The target was a phage tail assembly protein from the cyanobacterium Oxynema. The site lay almost entirely on helices, where hydrophobic side chains mixed with glutamates and other polar residues.

Target sequence: MLDREIEFTLPKGVIDASGRLHRHGTMRPITGEDEIYVTRDRRVREEPAYATFVILSRAIVELGTLDRITPQQLEELFLADFIYLQEQFNELNQELVRFSELGEW

Starting nanobody (VHH): QVQLAESGGGLVQPGGSLRLSCSASGGTSGILLIGWYRQAPGKQRELVASIPWLYSSLTNYADSVKGRFTISRDNVEKRVYLEMNNLKPEDTAVYYCNAKLVLSEYWGQGTQVTVSS

Folding the sequences together gives this model.
């Protein structure tokens, strides 16, 4: 089940230090460990809305030349790219929830 | 732009239960946090419960409702629910659905909840 990584393409993309545009990345399903990580985040405790930035940073495996993305780097994305990533995350992780609910019925 | 529509309010006796529903439509993909606020006459609007849009395990509740109220959401149906149990007269208020996005915040029209004998 954890090999359900998806590839995505950002609407706008990220420009790296050399001036190259990168639009492609990969995302993985989250786990219980990711959930614990988010609940422990200091900024999430103060601002629950920040949870989205933290959980996306855990789910994104690659984004352009970045192999680790921080919540702060997600704040710097074009809004269209950020909304797109939320859509991809929701689709990917809702499938896991639906599969679990439909399990050994 | 997000549109929010509440339902489920009404008159109930102390100790009773109600289930509020909020339907979200429009640009819902950008929602970061969704939840419920309430405002009693002469009081400031206060948070009741909130839930992150992307994952349901990070709910937040006002102290006055913990253990009695439960927030949940259905991202397929784009609905958020507030199950209210063991209602008390002090829960009487207009309840508003609220959605917070990166650059904006949206409110529903409100639904009245009255807890009275």
């Amino acid at each position: 089940m954890l090999d359900r990584e998806i590839e995505f393409t950002l609407p706008k993309g990220v420009i790296d230090a050399s001036g190259r545009l990168h639009r492609h990345g990969t995302m993985r399903p989250i786990t219980g460990e990711d959930e614990i990580y988010v609940t422990r985040d200091r900024r999430v405790r103060e601002e629950p809305a920040y949870a989205t930035f933290v959980i996306l940073s855990r789910a994104i495996v690659e984004l352009g030349t970045l192999d680790r993305i921080t919540p702060q780097q997600l704040e710097e994305l074009f809004l269209a790219d950020f909304i797109y990533l939320q859509e991809q995350f929701n689709e990917l992780n809702q499938e896991l929830v639906r599969f679990s609910e439909l399990g050994e019925w | 732009q997000v549109q929010l529509a509440e339902s489920g309010g009404g008159l109930v006796q102390p100790g009773g239960s109600l289930r509020l529903s909020c339907s979200a439509s429009g640009g819902t993909s950008g929602i970061l946090l969704i939840g419920w606020y309430r405002q009693a006459p002469g009081k400031q609007r206060e948070l009741v419960a909130s839930i992150p849009w992307l994952y349901s395990s990070l709910t937040n509740y006002a102290d006055s409702v913990k253990g009695r109220f439960t927030i949940s959401r259905d991202n397929v149906e784009k609905r958020v629910y507030l199950e209210m149990n063991n209602l008390k007269p002090e829960d009487t208020a207009v309840y508003y659905c609220n959605a917070k996005l990166v650059l904006s915040e949206y409110w529903g029209q409100g639904t009245q909840v009255t807890v009275s004998s």

All structures and outcomes here were computed, and none was checked by experiment. Residues are numbered sequentially along each chain, without an antibody numbering scheme. Each step edited the best design so far, called the incumbent, and edits were carried forward only when they improved on it.

The first step made W53Y and Y55L in the binder's CDR2 loop. The starting design had no reliable placement on the target, so neither old residue had assignable contacts. The pair came out ahead in the prediction and became the incumbent. L55 rested against target E35, V38 and I55, while Y53 found no consistent partner. Leucine plausibly suited this largely aliphatic patch, although either edit could have helped.

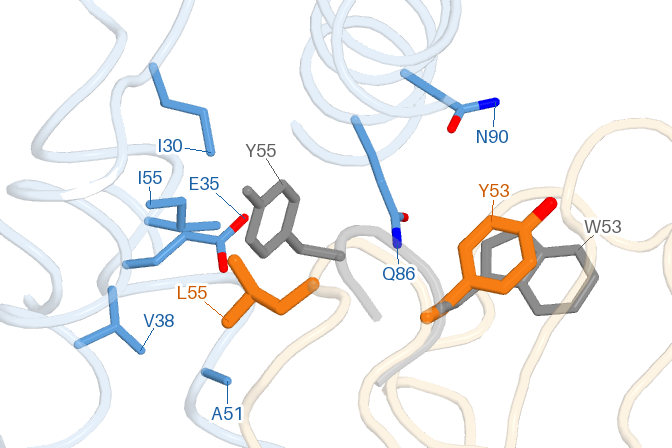
Y55L and W53Y near target E35, V38, I55 and Q86, with old side chains gray, new ones orange and target residues blue. Dashes in these pictures mark polar contacts in a single prediction; some don't hold up in repeat predictions, and the text doesn't count them.

Next came P52H, replacing a CDR2 proline that lay against target A51. The modelled interface improved greatly, and the edit was kept. H52 contacted target A51 and T52 and hydrogen-bonded to both the backbone and side chain of T52. Proline's side chain cannot form such bonds, which probably outweighed the loss of contacts from binder L54 to target T52 and from binder L58 to target T39.

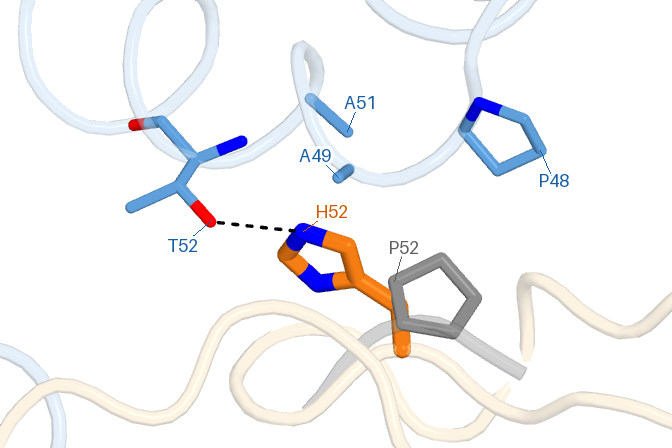
P52H beside target P48, A49, A51 and T52.

S56P in CDR2 and E105D in CDR3 changed two residues with no regular target contact. This design scored above the incumbent and replaced it. Neither new residue engaged the target, so contacts did not explain the gain. Proline may have stiffened the loop, but its effect was not isolated.

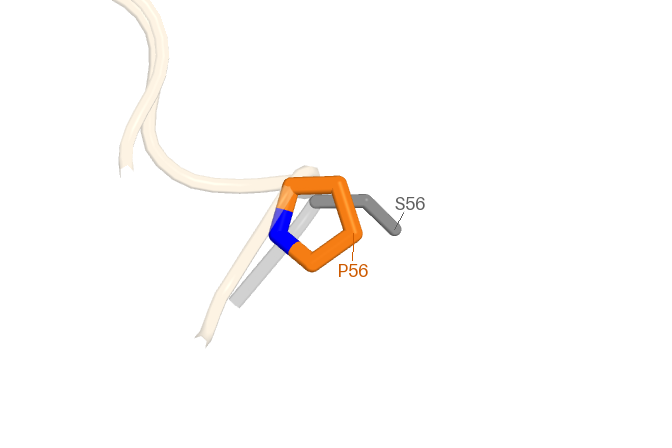
S56P, with no target residue near enough to be drawn.

The following step paired L32Y in CDR1 with V102D in CDR3. Both old residues touched target F82, and L32 also met target A49 and T52. The variant fell far behind in the prediction and no longer had a reliable placement. Tyrosine may have been too bulky, or aspartate's charge too costly to bury beside a phenylalanine ring.

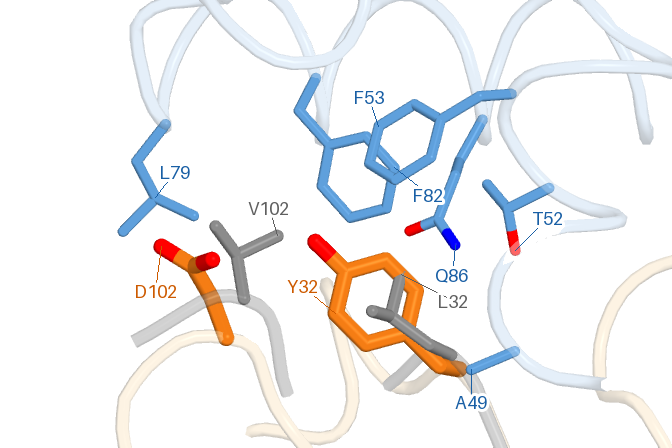
L32Y and V102D near target A49, T52 and F82.

L33I altered a CDR1 leucine lying on target P48 and A49, while L58S shortened a CDR2 leucine that grazed target T39, V44, P48 and A51. Together they were predicted to weaken binding. I33 retained both partners, whereas S58 had none. The lost peripheral contacts may have mattered, as may isoleucine's different branching.

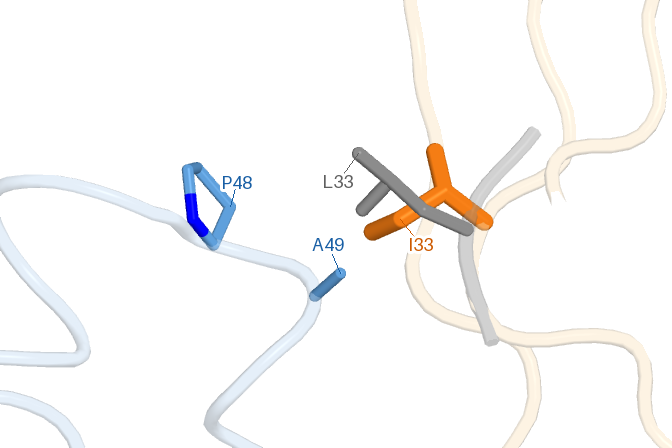
L33I beside target P48 and A49.

S29M and L55F were then tried together. In CDR1, S29 hydrogen-bonded to target E87, and in CDR2, L55 sat against target E35, V38 and I55. The modelled interface deteriorated sharply. M29 traded the hydrogen bond for contact with target I83, and F55 kept target E35 and V38 but lost I55. A rigid ring perhaps fitted that patch less well than leucine, though the missing bond could also have contributed.

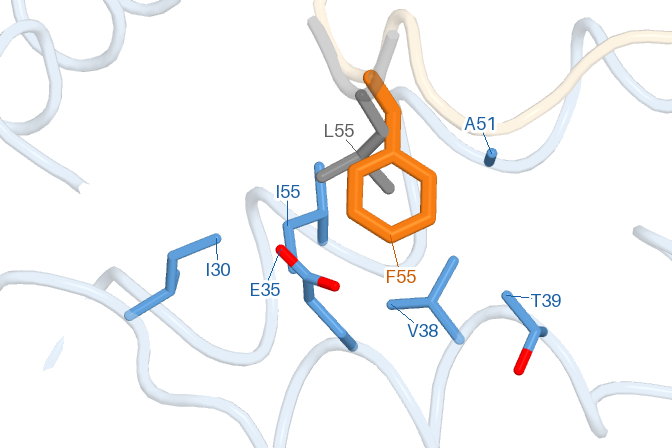
L55F among target E35, V38, T39 and I55.

Another step combined S29F with L32V, changing the serine bonded to target E87 and the leucine touching target A49, T52 and F82. The result scored below the incumbent. F29 leaned on target I83 and E87 without a hydrogen bond, and V32 kept the same neighbours. Losing the bond, or filling the space less fully with valine, could account for the decline.

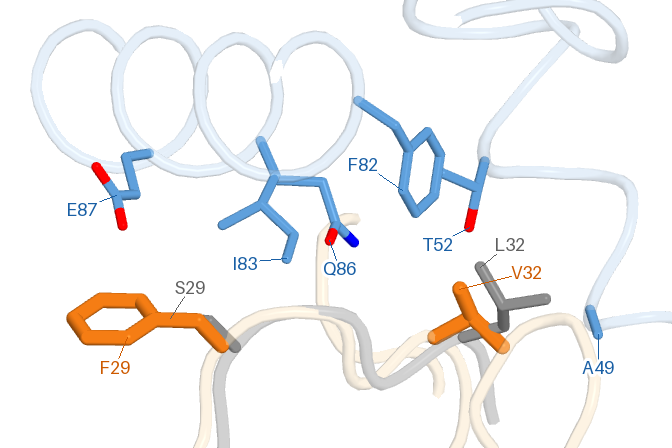
L32V and S29F near target A49, T52, F82, I83 and E87.

L54F, L55F and S57P all fell in CDR2. L54 had contacted target L56, Q86 and F89, L55 had occupied the patch around target V38, and S57 had hydrogen-bonded to target E35. These edits were predicted to destabilize the complex severely. The binder shifted, placing F54 against target A51, T52, I55 and F89 and carrying F55 over to target N90, N93, Q94 and V97. P57 made no lasting contact, and binder H52 lost its bonds to target T52. The new contacts apparently could not replace the original arrangement.

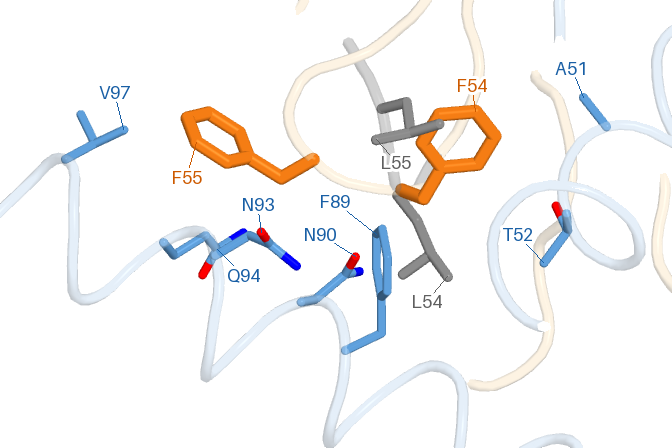
L54F and L55F near target T52, F89, N90 and Q94, with the old binder laid onto the new pose.

The next combination was L33S, Y53W and L55I. L33 covered target P48 and A49, Y53 brushed target Q86 and N90, and L55 met target E35, V38 and I55. The design scored far below the incumbent. Neither S33 nor W53 held a contact, while the new isoleucine kept leucine's partners. Uncovering the nonpolar surface of target P48 and A49 was a plausible cost, inseparable here from the other changes.

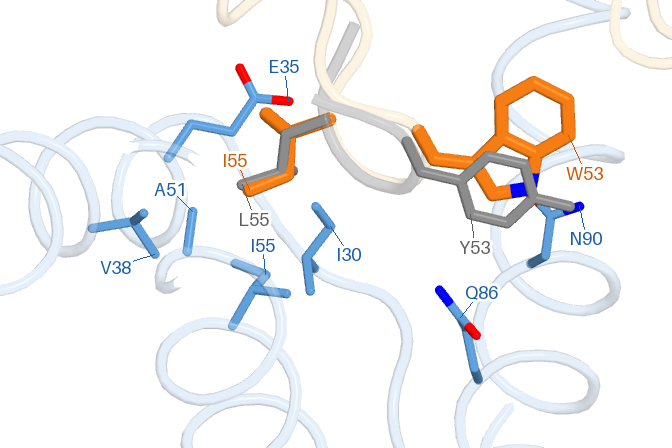
L55I and Y53W near target E35, V38, I55, Q86 and N90.

K100G removed a CDR3 side chain that lightly touched target E47 and A49. It came out behind in the prediction. Glycine made no regular contact. Lysine may have offered a useful attraction to the glutamate, or glycine may have left the loop too flexible.

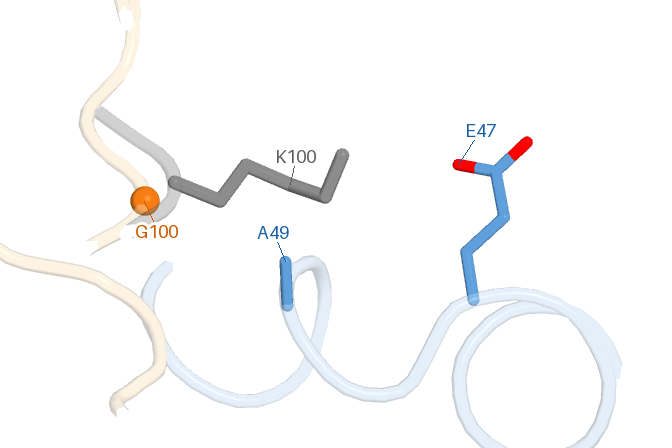
K100G beside target E47 and A49.

L32Q, L101T and V102P followed, spanning CDR1 and CDR3. L32 lay against target A49, T52 and F82, V102 also met F82, and L101 had no consistent partner. The edits were predicted to strengthen binding, and all entered the incumbent. Q32 preserved leucine's contacts and added a hydrogen bond to the backbone of target A49. P102 stayed on target F82, and T101 remained unengaged. Elsewhere, binder Y53 engaged target Q86 and N90 and binder L54 reached target I55, while binder S29 and G30 lost hydrogen bonds. Glutamine's ability to pack with its stem and bond with its tip offered one explanation, and a CDR3 shaped by proline another.

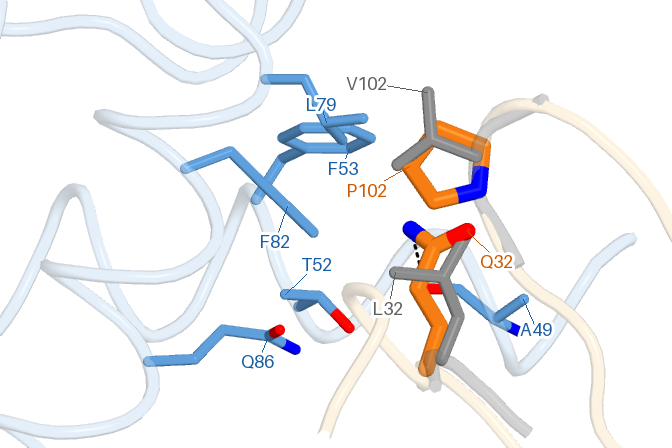
L32Q and V102P near target A49, T52, L79 and F82.

In CDR1, T28I and I34M replaced a threonine skimming target I83 and E87 and an isoleucine without regular contact. The prediction was essentially unchanged, so the incumbent stayed. I28 settled against target I83 and M34 found no partner, suggesting that extra contact at this edge was worth little.

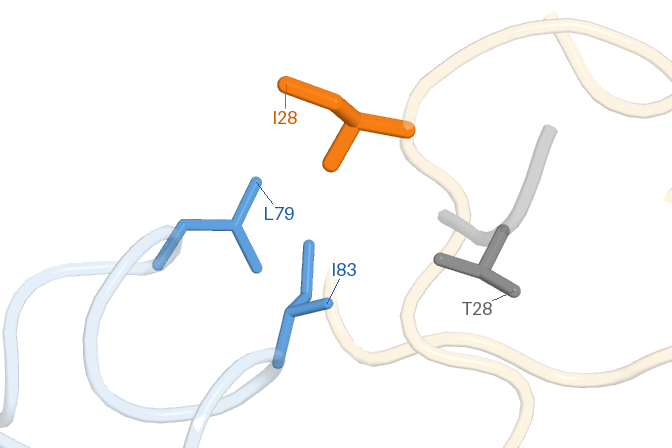
T28I near target L79 and I83, with the old binder laid onto the new pose.

Q32L and H52Y changed the residues hydrogen-bonded to target A49 and T52, respectively. The modelled interface deteriorated greatly. L32 kept its neighbours without the bond, and Y52 left target T52, touching P48 and A51 and bonding to the P48 backbone. Since leucine had served at binder position 32 in earlier incumbents, the large drop suggested that tyrosine could not reproduce histidine's geometry, although the edits were not separated.

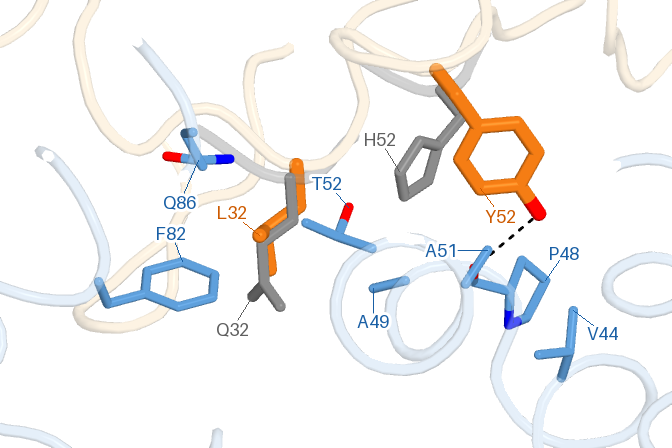
Q32L and H52Y near target P48, A49, A51, T52 and F82.

L55V and L58Q edited the leucine on target E35, V38 and I55 and the one loosely bordering target T39, V44, P48 and A51. Predicted binding weakened markedly. V55 reached only target I55, Q58 just grazed target V38, T39 and V44, and binder Y53 lost its hold on target Q86 and N90. Valine was probably too short to span the patch, though glutamine may have added to the loss.

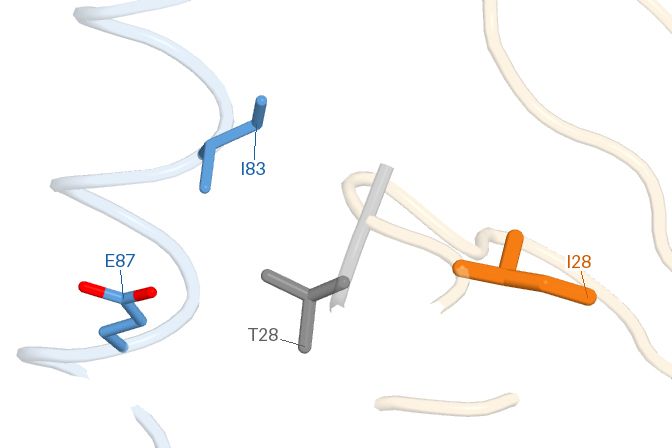
L55V and L58Q near target E35, V38, T39, V44 and I55.

G30L and L33F enlarged two CDR1 residues, a glycine in faint contact with target F82, I83 and Q86 and the leucine on target P48 and A49. The pair came out far behind in the prediction. L30 touched target I83, Q86 and E87, and F33 kept leucine's partners. However, the backbone of binder I31 lost its bond to target Q86, and binder Q32 lost both its bond to target A49 and its contact with F82. The added bulk probably displaced the loop.

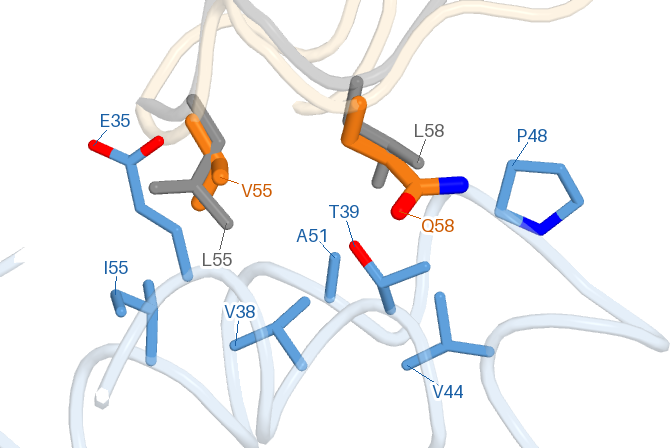
G30L near target I83, Q86, E87 and N90, with the old binder laid onto the new pose.

Y53H and L54K came next. Y53 now lay on target Q86 and hydrogen-bonded to E87 and N90, while L54 nestled among target T52, I55, L56, Q86 and F89. The variant scored far below the incumbent, and its position on the target became uncertain. Putting a charge into a largely hydrophobic pocket was a likely cause, and histidine may also have lacked tyrosine's reach.

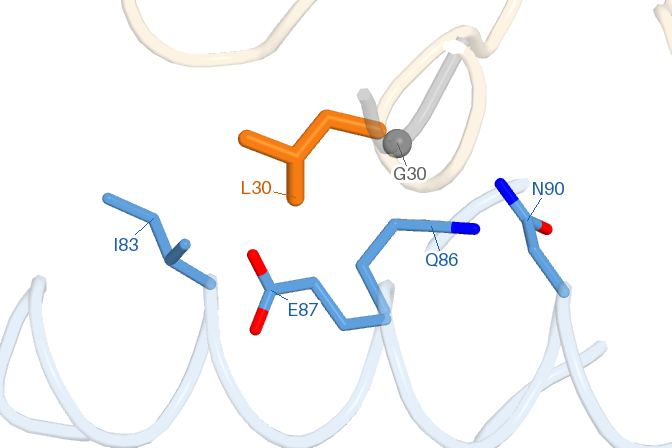

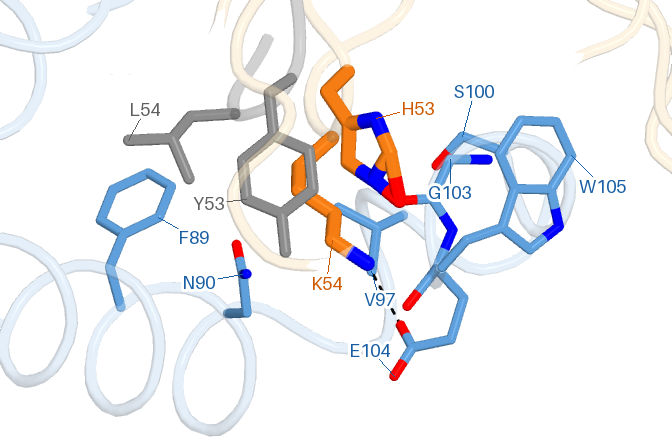

L54K and Y53H with target F89, N90, V97 and W105.

S57M alone replaced the CDR2 serine hydrogen-bonded to target E35. It was predicted to destabilize the complex strongly. The binder adopted a different pose, with M57 against target T52 and F89. Methionine, like the proline tried earlier, lacks a hydroxyl to donate to glutamate, so this small polar contact may have helped orient the loop.

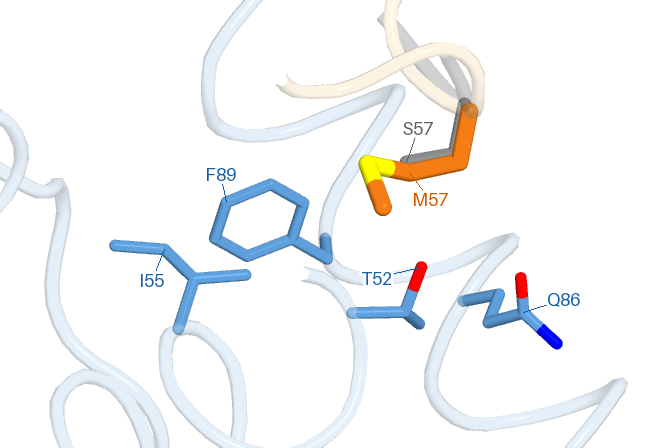
S57M near target T52, I55, Q86 and F89, with the old binder laid onto the new pose.

T28Y and L54Y replaced the threonine at the fringe of target I83 and E87 and the leucine in the pocket lined by target T52, I55, L56, Q86 and F89. The modelled interface deteriorated substantially. In a shifted pose, Y28 only brushed target I83, and Y54 met target Q86, F89 and N90 but missed T52, I55 and L56. Binder Q32 and Y53 also lost contacts. As with phenylalanine earlier, an aromatic ring at position 54 may have been too large to sit as leucine did.

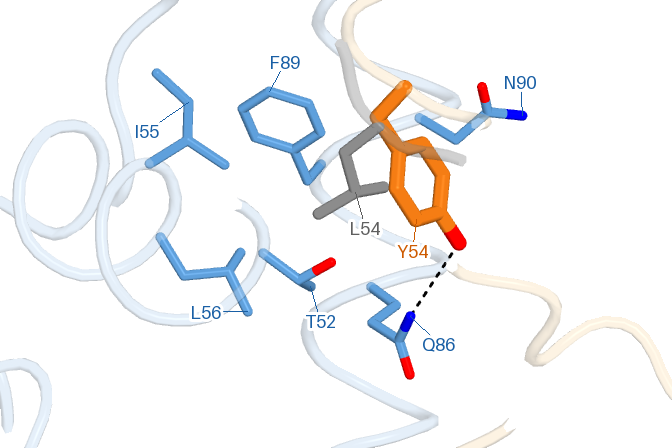
L54Y among target T52, I55, L56, Q86, F89 and N90.

The best design overall carried L32Q, P52H, W53Y, Y55L, S56P, L101T, V102P and E105D. It scored far above the start and had a confidently predicted interface.

Final sequence: QVQLAESGGGLVQPGGSLRLSCSASGGTSGIQLIGWYRQAPGKQRELVASIHYLLPSLTNYADSVKGRFTISRDNVEKRVYLEMNNLKPEDTAVYYCNAKTPLSDYWGQGTQVTVSS

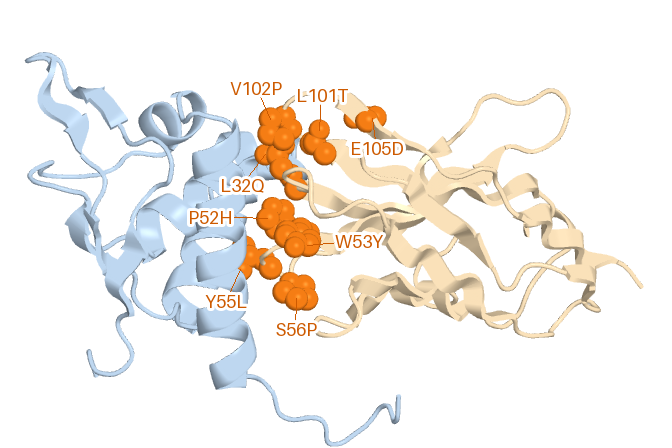
The final complex, with the target pale blue, the binder pale orange and side chains that differ from the start shown as orange spheres.

Against this target, the predictions favored an interface centred on the binder's CDR2. Histidine at 52, bonded to target T52, gave the clearest gain from a single edit. Leucines at 54 and 55 fitted the hydrophobic surfaces around target I55, flanked by a tyrosine at 53 bonding to target E87 and N90 and a serine at 57 bonding to target E35. In CDR1, the favored arrangement had glutamine at 32 reaching the backbone of target A49, leucine at 33 covering target P48 and A49, and the backbone of I31 bonding to target Q86. CDR3 supplied nonpolar contacts, from P102 to target F82 and from L103 to target L79, and lysine was preferred to glycine at 100.

The predictions disfavored losing the serine at binder position 57. They also went against designs with aromatic rings at 54 or 55, shorter side chains at 33 or 55, charges at 54 or 102, or added bulk at 30 and 33, although those lessons rested on combined edits. Overall, they favored medium-sized hydrophobic side chains held in place by well-positioned hydrogen bonds.